# Minibinder variants against a Cryobacterium DNA-binding protein

Target, a DNA-binding protein from Cryobacterium: MQATQDAWVRIEVEFGLLTSSQVAEVLGAKPSNRMLASRKHAAHLIAGLIRRNAVLYPGFQFDRVHGTILPLMARLIGLAVANGWTEHDLLLWLCGPTTSFEEEDRPVDHFHDPDSVIAAATNEFETQW

Starting binder: MRSKYSKRFYYLLGRIYYHEVAKEMGVPAKFEKKDIEMLMELAEKMIENNLSEEELYEVAKEVLTKRLKELQ

Predicted complex (target, then binder):
Amino acid sequence: MQATQDAWVRIEVEFGLLTSSQVAEVLGAKPSNRMLASRKHAAHLIAGLIRRNAVLYPGFQFDRVHGTILPLMARLIGLAVANGWTEHDLLLWLCGPTTSFEEEDRPVDHFHDPDSVIAAATNEFETQW
Amino acid sequence: MRSKYSKRFYYLLGRIYYHEVAKEMGVPAKFEKKDIEMLMELAEKMIENNLSEEELYEVAKEVLTKRLKELQ
Repeated sequence: MQATQDAWVRIEVEFGLLTSSQVAEVLGAKPSNRMLASRKHAAHLIAGLIRRNAVLYPGFQFDRVHGTILPLMARLIGLAVANGWTEHDLLLWLCGPTTSFEEEDRPVDHFHDPDSVIAAATNEFETQW
Repeated sequence: MRSKYSKRFYYLLGRIYYHEVAKEMGVPAKFEKKDIEMLMELAEKMIENNLSEEELYEVAKEVLTKRLKELQ
């Protein structure tokens, strides 16, 4: 298994990778409304990755209690775009350790404190490459 | 010939493997300057097609395992 594929498998196992039908269901729409996910993705409201000839959406982006996309995602994608980060770069960053947290744990583990995630993203995304 | 993925992409991939090695060894995943420099060097080799994705995982695991053992 290639290293990139293994990273995506890890995300799938821990968080799920949702299809367009599954995103529609999470957001309170009919599963047949597959265009809902693609419109949110095109609007930079969720991030996706390509597997098995489809765009799939990591599950950590959604609030299942309220049937919404986390507002944090639009903020993160906006920062990523402004700094030349791809959505794949963003997804890997969210799921890997970072020096921006004292425990060097993952940004996704701090989603309960979205301002701290944005502060970390601002600091790291503006780093020169 | 360069990889179609960015240097940043491969650096972030290496950080994930650093975390996996630290977790397997039961130690905190703390980055030092030389860890960051190593992961950036590996990412550059990836972008230059001098290192495969399979090799990236194994090299990162071997180097970090050795370093973590030296701290014990």

All structures and outcomes described here were computed, and none was measured experimentally.

## 1. F31L

F31L left predicted binding essentially unchanged and was not kept. In a binder loop, F31 had rested against target P97 and T99 and made a backbone hydrogen bond to E104. Leucine only grazed T99 and E104, suggesting that those contacts contributed little.

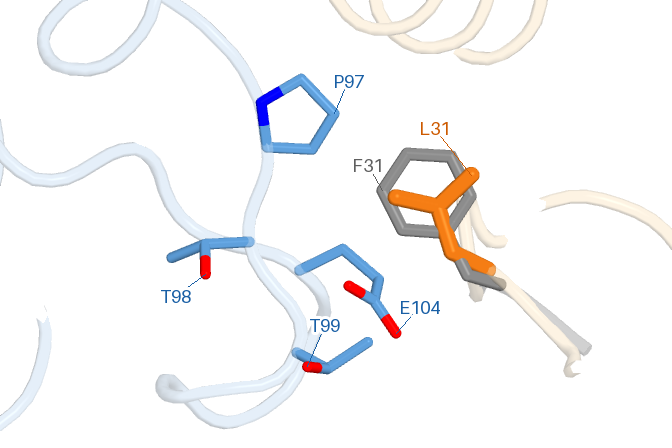
F31L near target P97, T98, T99 and E104, with the old side chain gray, the new one orange and target residues blue. Throughout, dashed lines are the polar contacts of just the one model drawn; the description keeps to bonds found in a majority of the models.

## 2. Y57E

Y57E gave a better predicted binder and became the best design so far. Neither residue at this helix 3 position touched the target consistently. Binder Y17 gained a hydrogen bond to target D6, and binder F31 a contact with target E104, so the benefit may have been indirect.

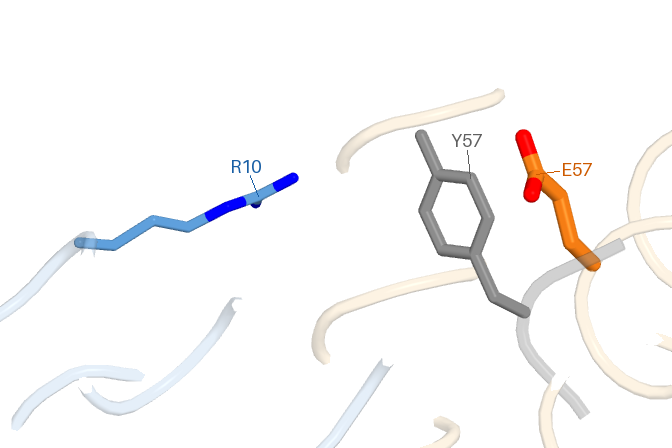
Y57E with target R10.

## 3. M40K

M40K was predicted to diminish binding and was discarded. Both side chains reached from helix 2 to target W129, but uncharged methionine may suit the indole ring better. Binder E57 also came close to the like-charged target D6.

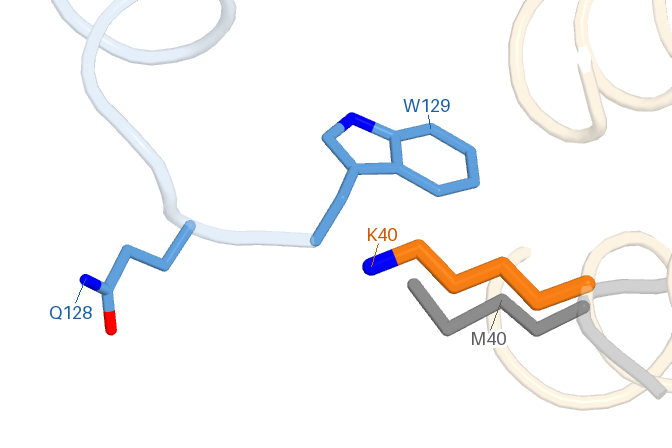
M40K beside target Q128 and W129.

## 4. Y17M

Y17M was predicted to boost binding and was carried forward with Y57E. In helix 1, tyrosine had touched target A3 and hydrogen-bonded to D6, whereas methionine made no lasting contact. Binder E20 also lost its salt bridge to target R10. The contacts did not explain the gain.

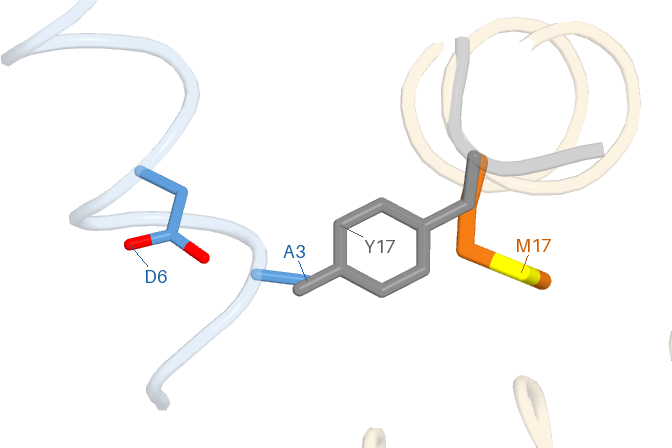
Y17M near target A3 and D6.

## 5. F9Y/Y10T/E53A

This variant was a much poorer predicted binder and was rejected. Binder F9 had nestled among target T4, W8, H88 and L92; tyrosine hydrogen-bonded to W8 but left T4 and H88. Y10T removed a marginal contact with target M1, and E53A removed hydrogen bonds to target Q2, A3 and T4. The variant alone could not separate these effects.

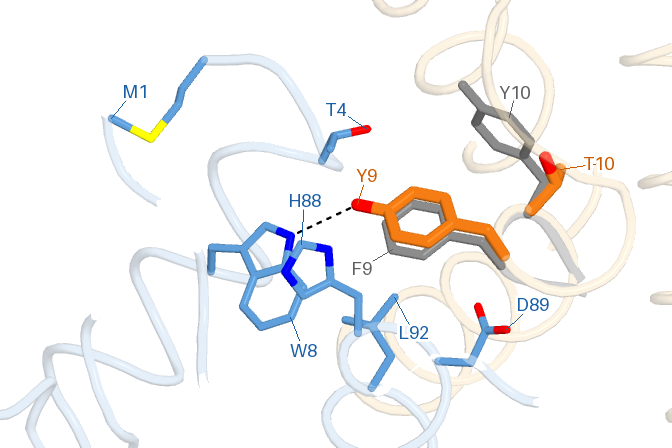
F9Y and Y10T with target M1, T4, W8, H88, D89 and L92.

## 6. R15K

Predicted binding was about the same with R15K, so arginine stayed. Lysine preserved the hydrogen bond from helix 1 to the backbone of target P97 but lost the salt bridge to E124, which therefore seemed dispensable.

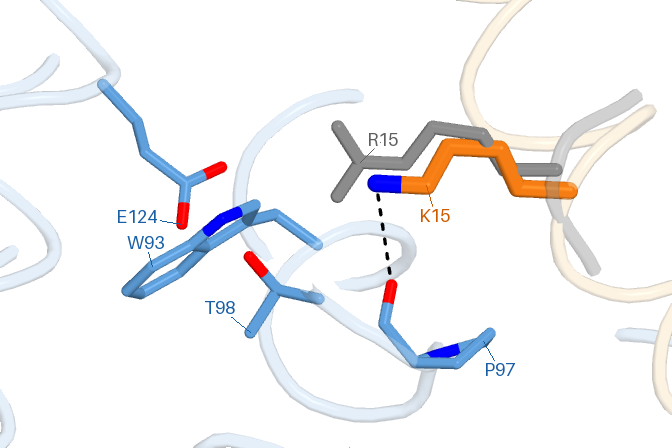
R15K with target W93, P97, T98 and E124.

## 7. R15F

R15F was predicted to diminish binding sharply and was dropped. The ring lay along target P97, T98 and T99 without either of arginine's polar interactions, while binder K30 and F31 lost contacts with the same target loop. A rigid aromatic group may fit here less well than a flexible chain.

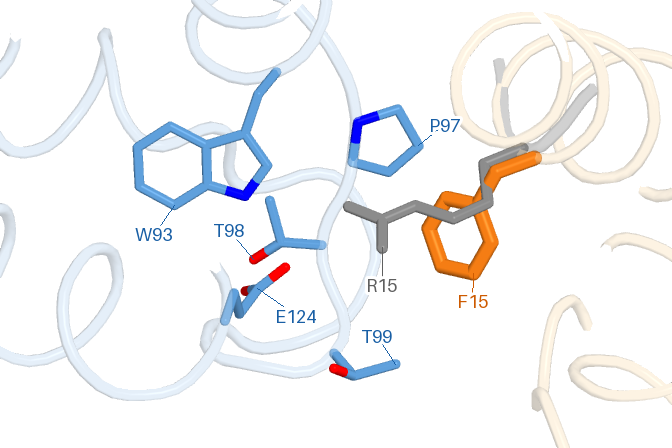
R15F with target W93, P97, T98, T99 and E124.

## 8. Y5F/R8K/E53A

Together, these mutations made a far poorer predicted binder and were not retained. Binder Y5 had touched target M1 and T4, whereas phenylalanine only brushed M1. R8K kept the salt bridge to target D89 but lost the hydrogen bond to the G84 backbone. E53A again removed hydrogen bonds to the target's N-terminus; it was common to both failed triple variants but was not tested alone.

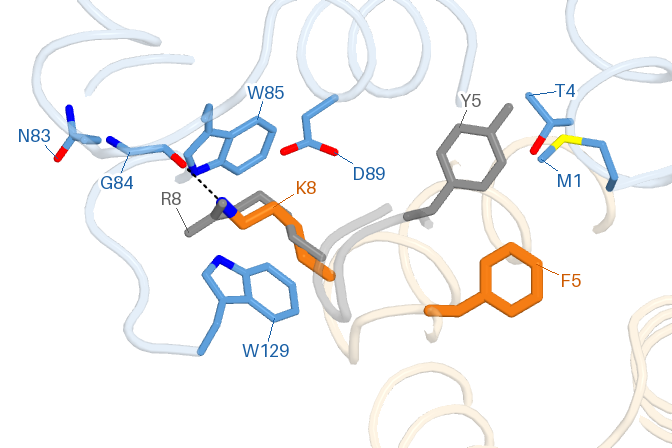
R8K and Y5F with target M1, T4, N83, G84, W85, D89 and W129.

## 9. F31I

F31I made no appreciable difference to predicted binding and was not adopted. Isoleucine lost target P97 but kept the T99 and E104 contacts, including the backbone hydrogen bond. As with leucine, an aliphatic side chain appeared sufficient.

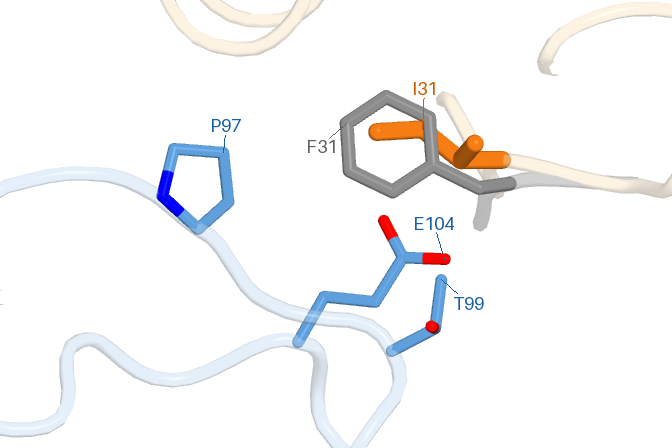
F31I near target P97, T99 and E104.

## 10. F9Y

On its own, F9Y was predicted to diminish binding greatly, and phenylalanine stayed. Tyrosine hydrogen-bonded to target W8 and still touched H88 and L92, but lost T4. Binder L13 and E53 also lost interactions with target A3. The added hydroxyl probably fitted poorly in this snug, largely nonpolar site.

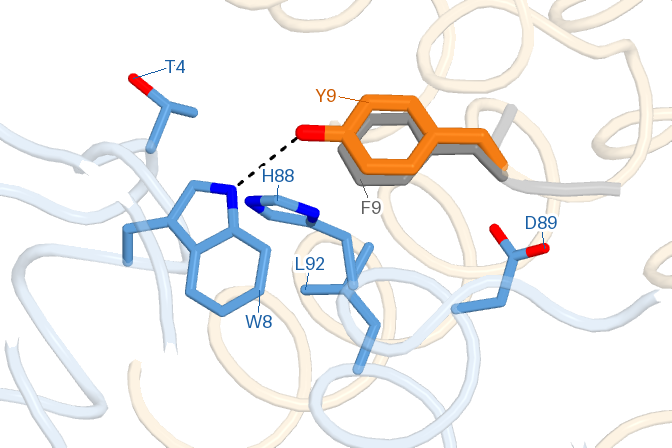
F9Y among target T4, W8, H88, D89 and L92.

## 11. F31Y

F31Y yielded a poorer predicted binder and was set aside. The ring still met target P97 and T99, but binder residues 30 and 31 both lost hold of target E104. Leucine had been tolerated with little E104 contact, so tyrosine's added size or polarity may have been the problem.

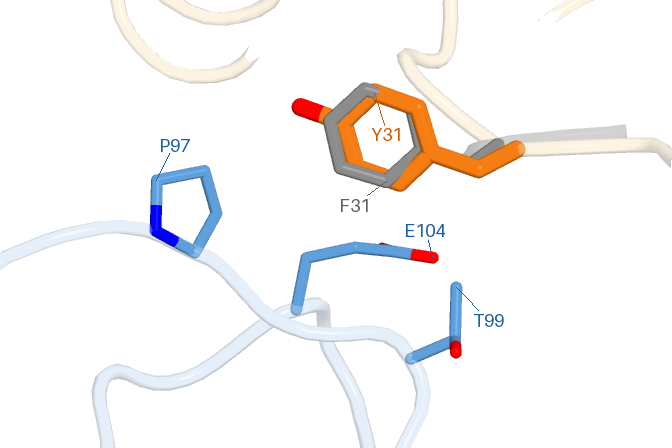
F31Y near target P97, T99 and E104.

## 12. F31L/A60L/L64V

This combination was a better predicted binder and became the best design so far. Binder L31 only skimmed target T99 and E104, and positions 60 and 64 in helix 3 made no persistent target contact before or after. F31L alone had been neutral in the starting design, so altered packing within the binder may have contributed.

Elsewhere, binder R15 gained a hydrogen bond to target T98, E20 regained its salt bridge to target R10, and E44 reached target W129. Binder R8 lost its salt bridge to target D89. In this design, binder E57 rather than E53 hydrogen-bonded to the target's N-terminus.

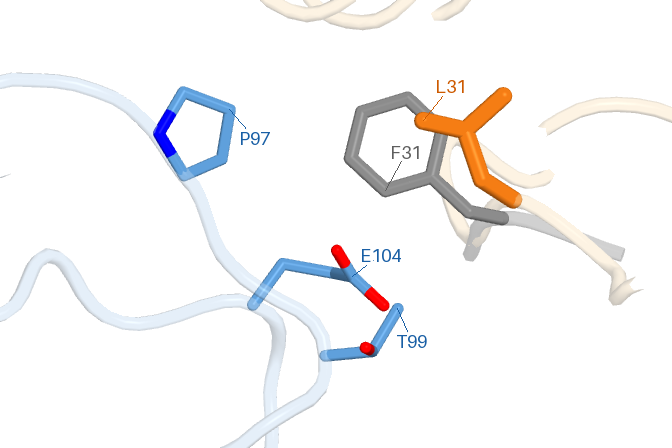
F31L with target P97, T99 and E104.

## 13. F9Y

In the new background, F9Y again gave a much poorer predicted binder and was rejected. Tyrosine hydrogen-bonded to target W8 but lost the T4 and H88 contacts and the backbone hydrogen bond to D89. The binder shifted on the target, supporting the inference that this site did not readily accommodate a hydroxyl.

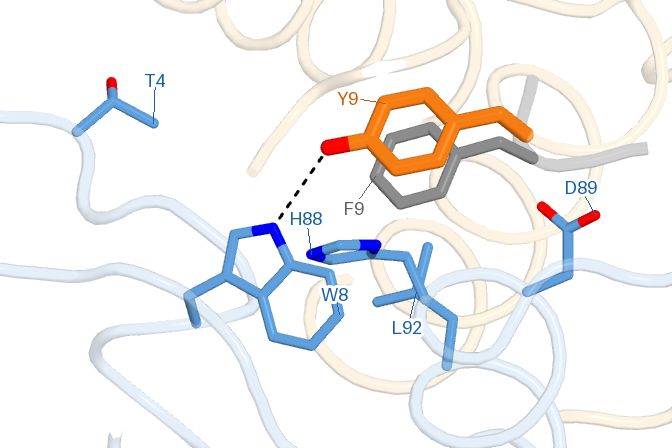
F9Y with target T4, W8, H88, D89 and L92.

## 14. E20A

E20A was predicted to diminish binding and was not kept. Alanine in helix 1 still touched target R10 but could not pair with its charge. The lost salt bridge was a plausible cause, although variant 4 had improved despite losing it, and binder Y5 and S6 also lost contacts here.

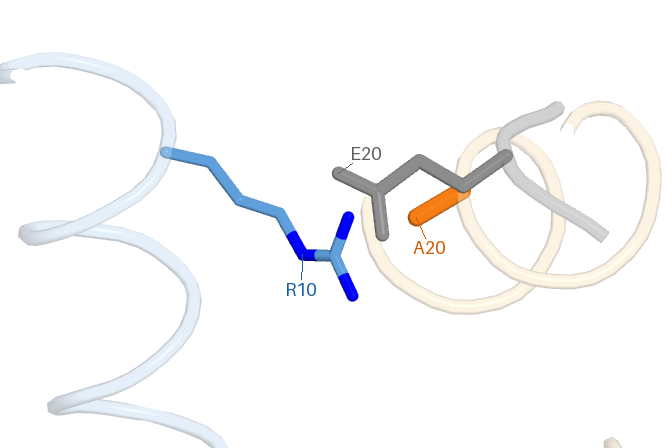
E20A beside target R10, with the old binder laid onto the new pose.

## 15. L13Y

A far poorer predicted binder resulted from L13Y, which was discarded. Leucine in helix 1 had bridged target A3 and L92, whereas tyrosine met A7 instead. The larger ring probably could not occupy the same nonpolar space.

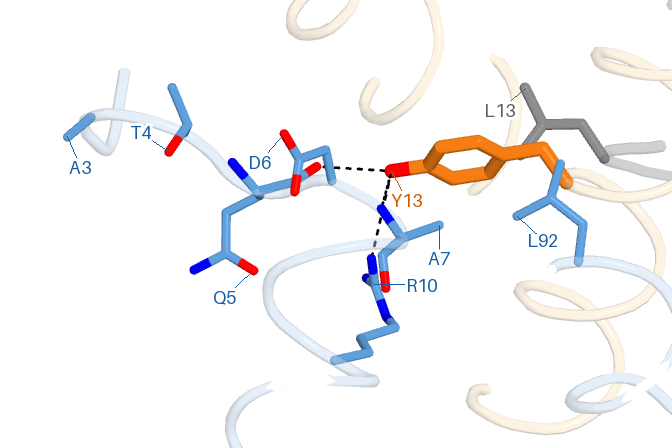
L13Y with target A3, T4, Q5, D6, A7, R10 and L92.

## 16. K30A

K30A was predicted to diminish binding markedly, so lysine stayed. From its loop, lysine had lain against target E104, which alanine scarcely reached. A long, positive side chain may suit this acidic neighbor, although distant losses, between binder E44 and target W129 and between binder E57 and target M1, could also have mattered.

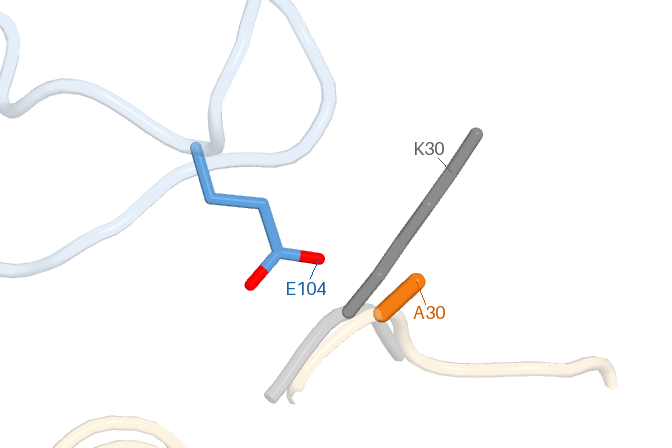
K30A beside target E104.

## 17. R15M/I16Y/E57Y

These mutations left predicted binding roughly level and were not carried forward. Binder M15 touched target P97 but lacked arginine's polar interactions with P97, T98 and E124. Binder Y16 exchanged isoleucine's contact with target G96 for a broad patch comprising A7, R10, I11, L92 and C95. E57Y removed the hydrogen bonds to the target's N-terminus, and the binder shifted. New packing may have offset the polar losses, but the mutations were not tested separately.

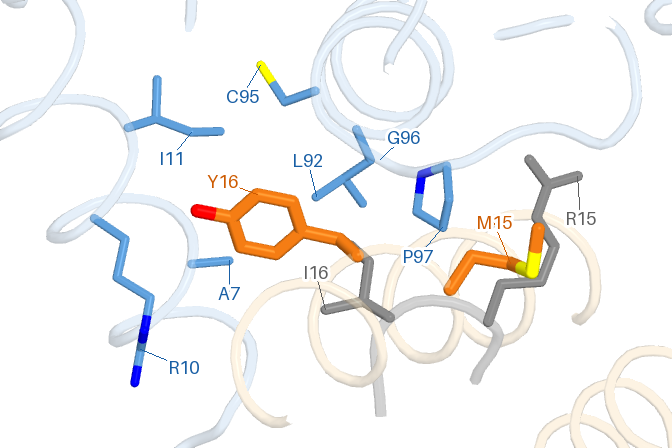
I16Y and R15M with target A7, R10, I11, L92, C95, G96 and P97.

## 18. Y5K

Y5K produced a poorer predicted binder and was dropped. In the binder's N-terminal loop, tyrosine had rested against target T4 and H88, while lysine made only glancing contact with M1 and T4. Binder S6 and F9 also lost hydrogen bonds to target D89, suggesting that the ring helped seat this segment.

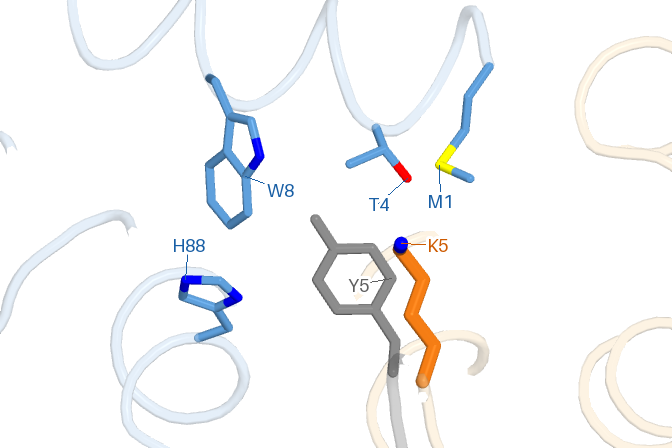
Y5K near target M1, T4, W8 and H88.

## 19. S6K

S6K was predicted to diminish binding substantially and was rejected. Serine, just before helix 1, had hydrogen-bonded to target D89; lysine found no stable partner despite its complementary charge. Binder Y5 and F9 lost interactions too, and the return of the salt bridge between binder R8 and target D89 did not compensate. A short hydrogen-bond donor seemed better suited here.

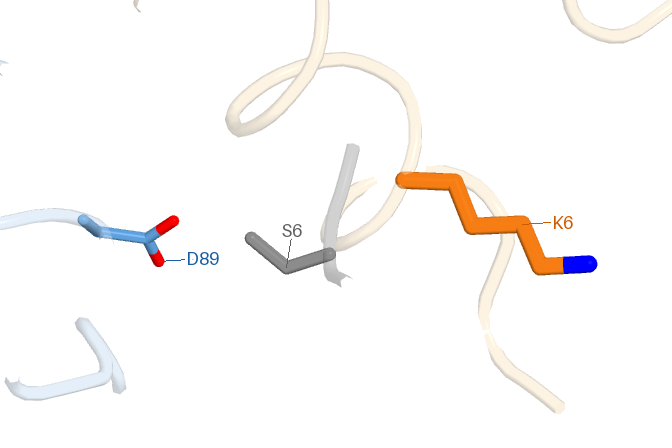
S6K near target D89.

## Best design and target preferences

The best design overall was variant 12, a far better predicted binder than the start, carrying Y17M/F31L/Y57E/A60L/L64V.

Final sequence: MRSKYSKRFYYLLGRIMYHEVAKEMGVPAKLEKKDIEMLMELAEKMIENNLSEEELEEVLKEVVTKRLKELQ

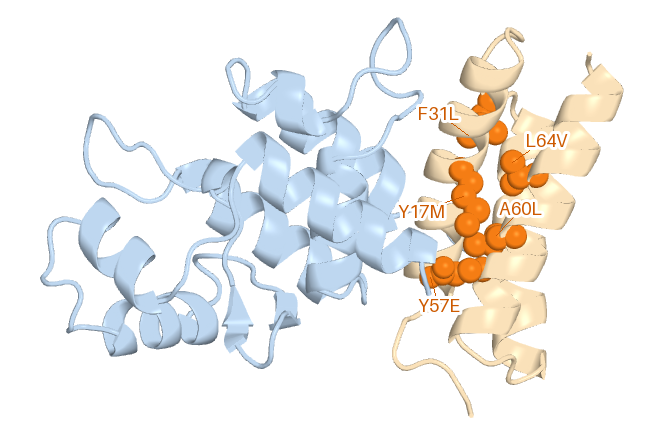
The final complex, with the target pale blue, the binder pale orange and side chains that differ from the start as orange spheres.

The predictions favored a nonpolar core on binder helix 1: F9 among target T4, W8, H88 and L92, and L13 against target A3 and L92. Binder L12, never varied, lay against target W85, D89, L92 and W93. Around this core, they favored an aromatic Y5 by target H88, a small polar S6 at target D89, an acidic E20 opposite target R10, a long basic K30 by target E104 and an uncharged M40 against target W129.

Binder position 15 accepted arginine or lysine near target P97, and position 31 accepted phenylalanine, leucine or isoleucine. A helix 3 glutamate, ultimately E57, hydrogen-bonded to the target's N-terminus, although variant 17 held level without these bonds.

The predictions disfavored tyrosine at binder positions 9, 13 and 31, phenylalanine at 15, lysine at 5, 6 and 40, and alanine at 20 and 30. Every improvement came from mutations whose new side chains initially made little or no target contact, so the predictions favored preserving the core while adjusting the positions around it.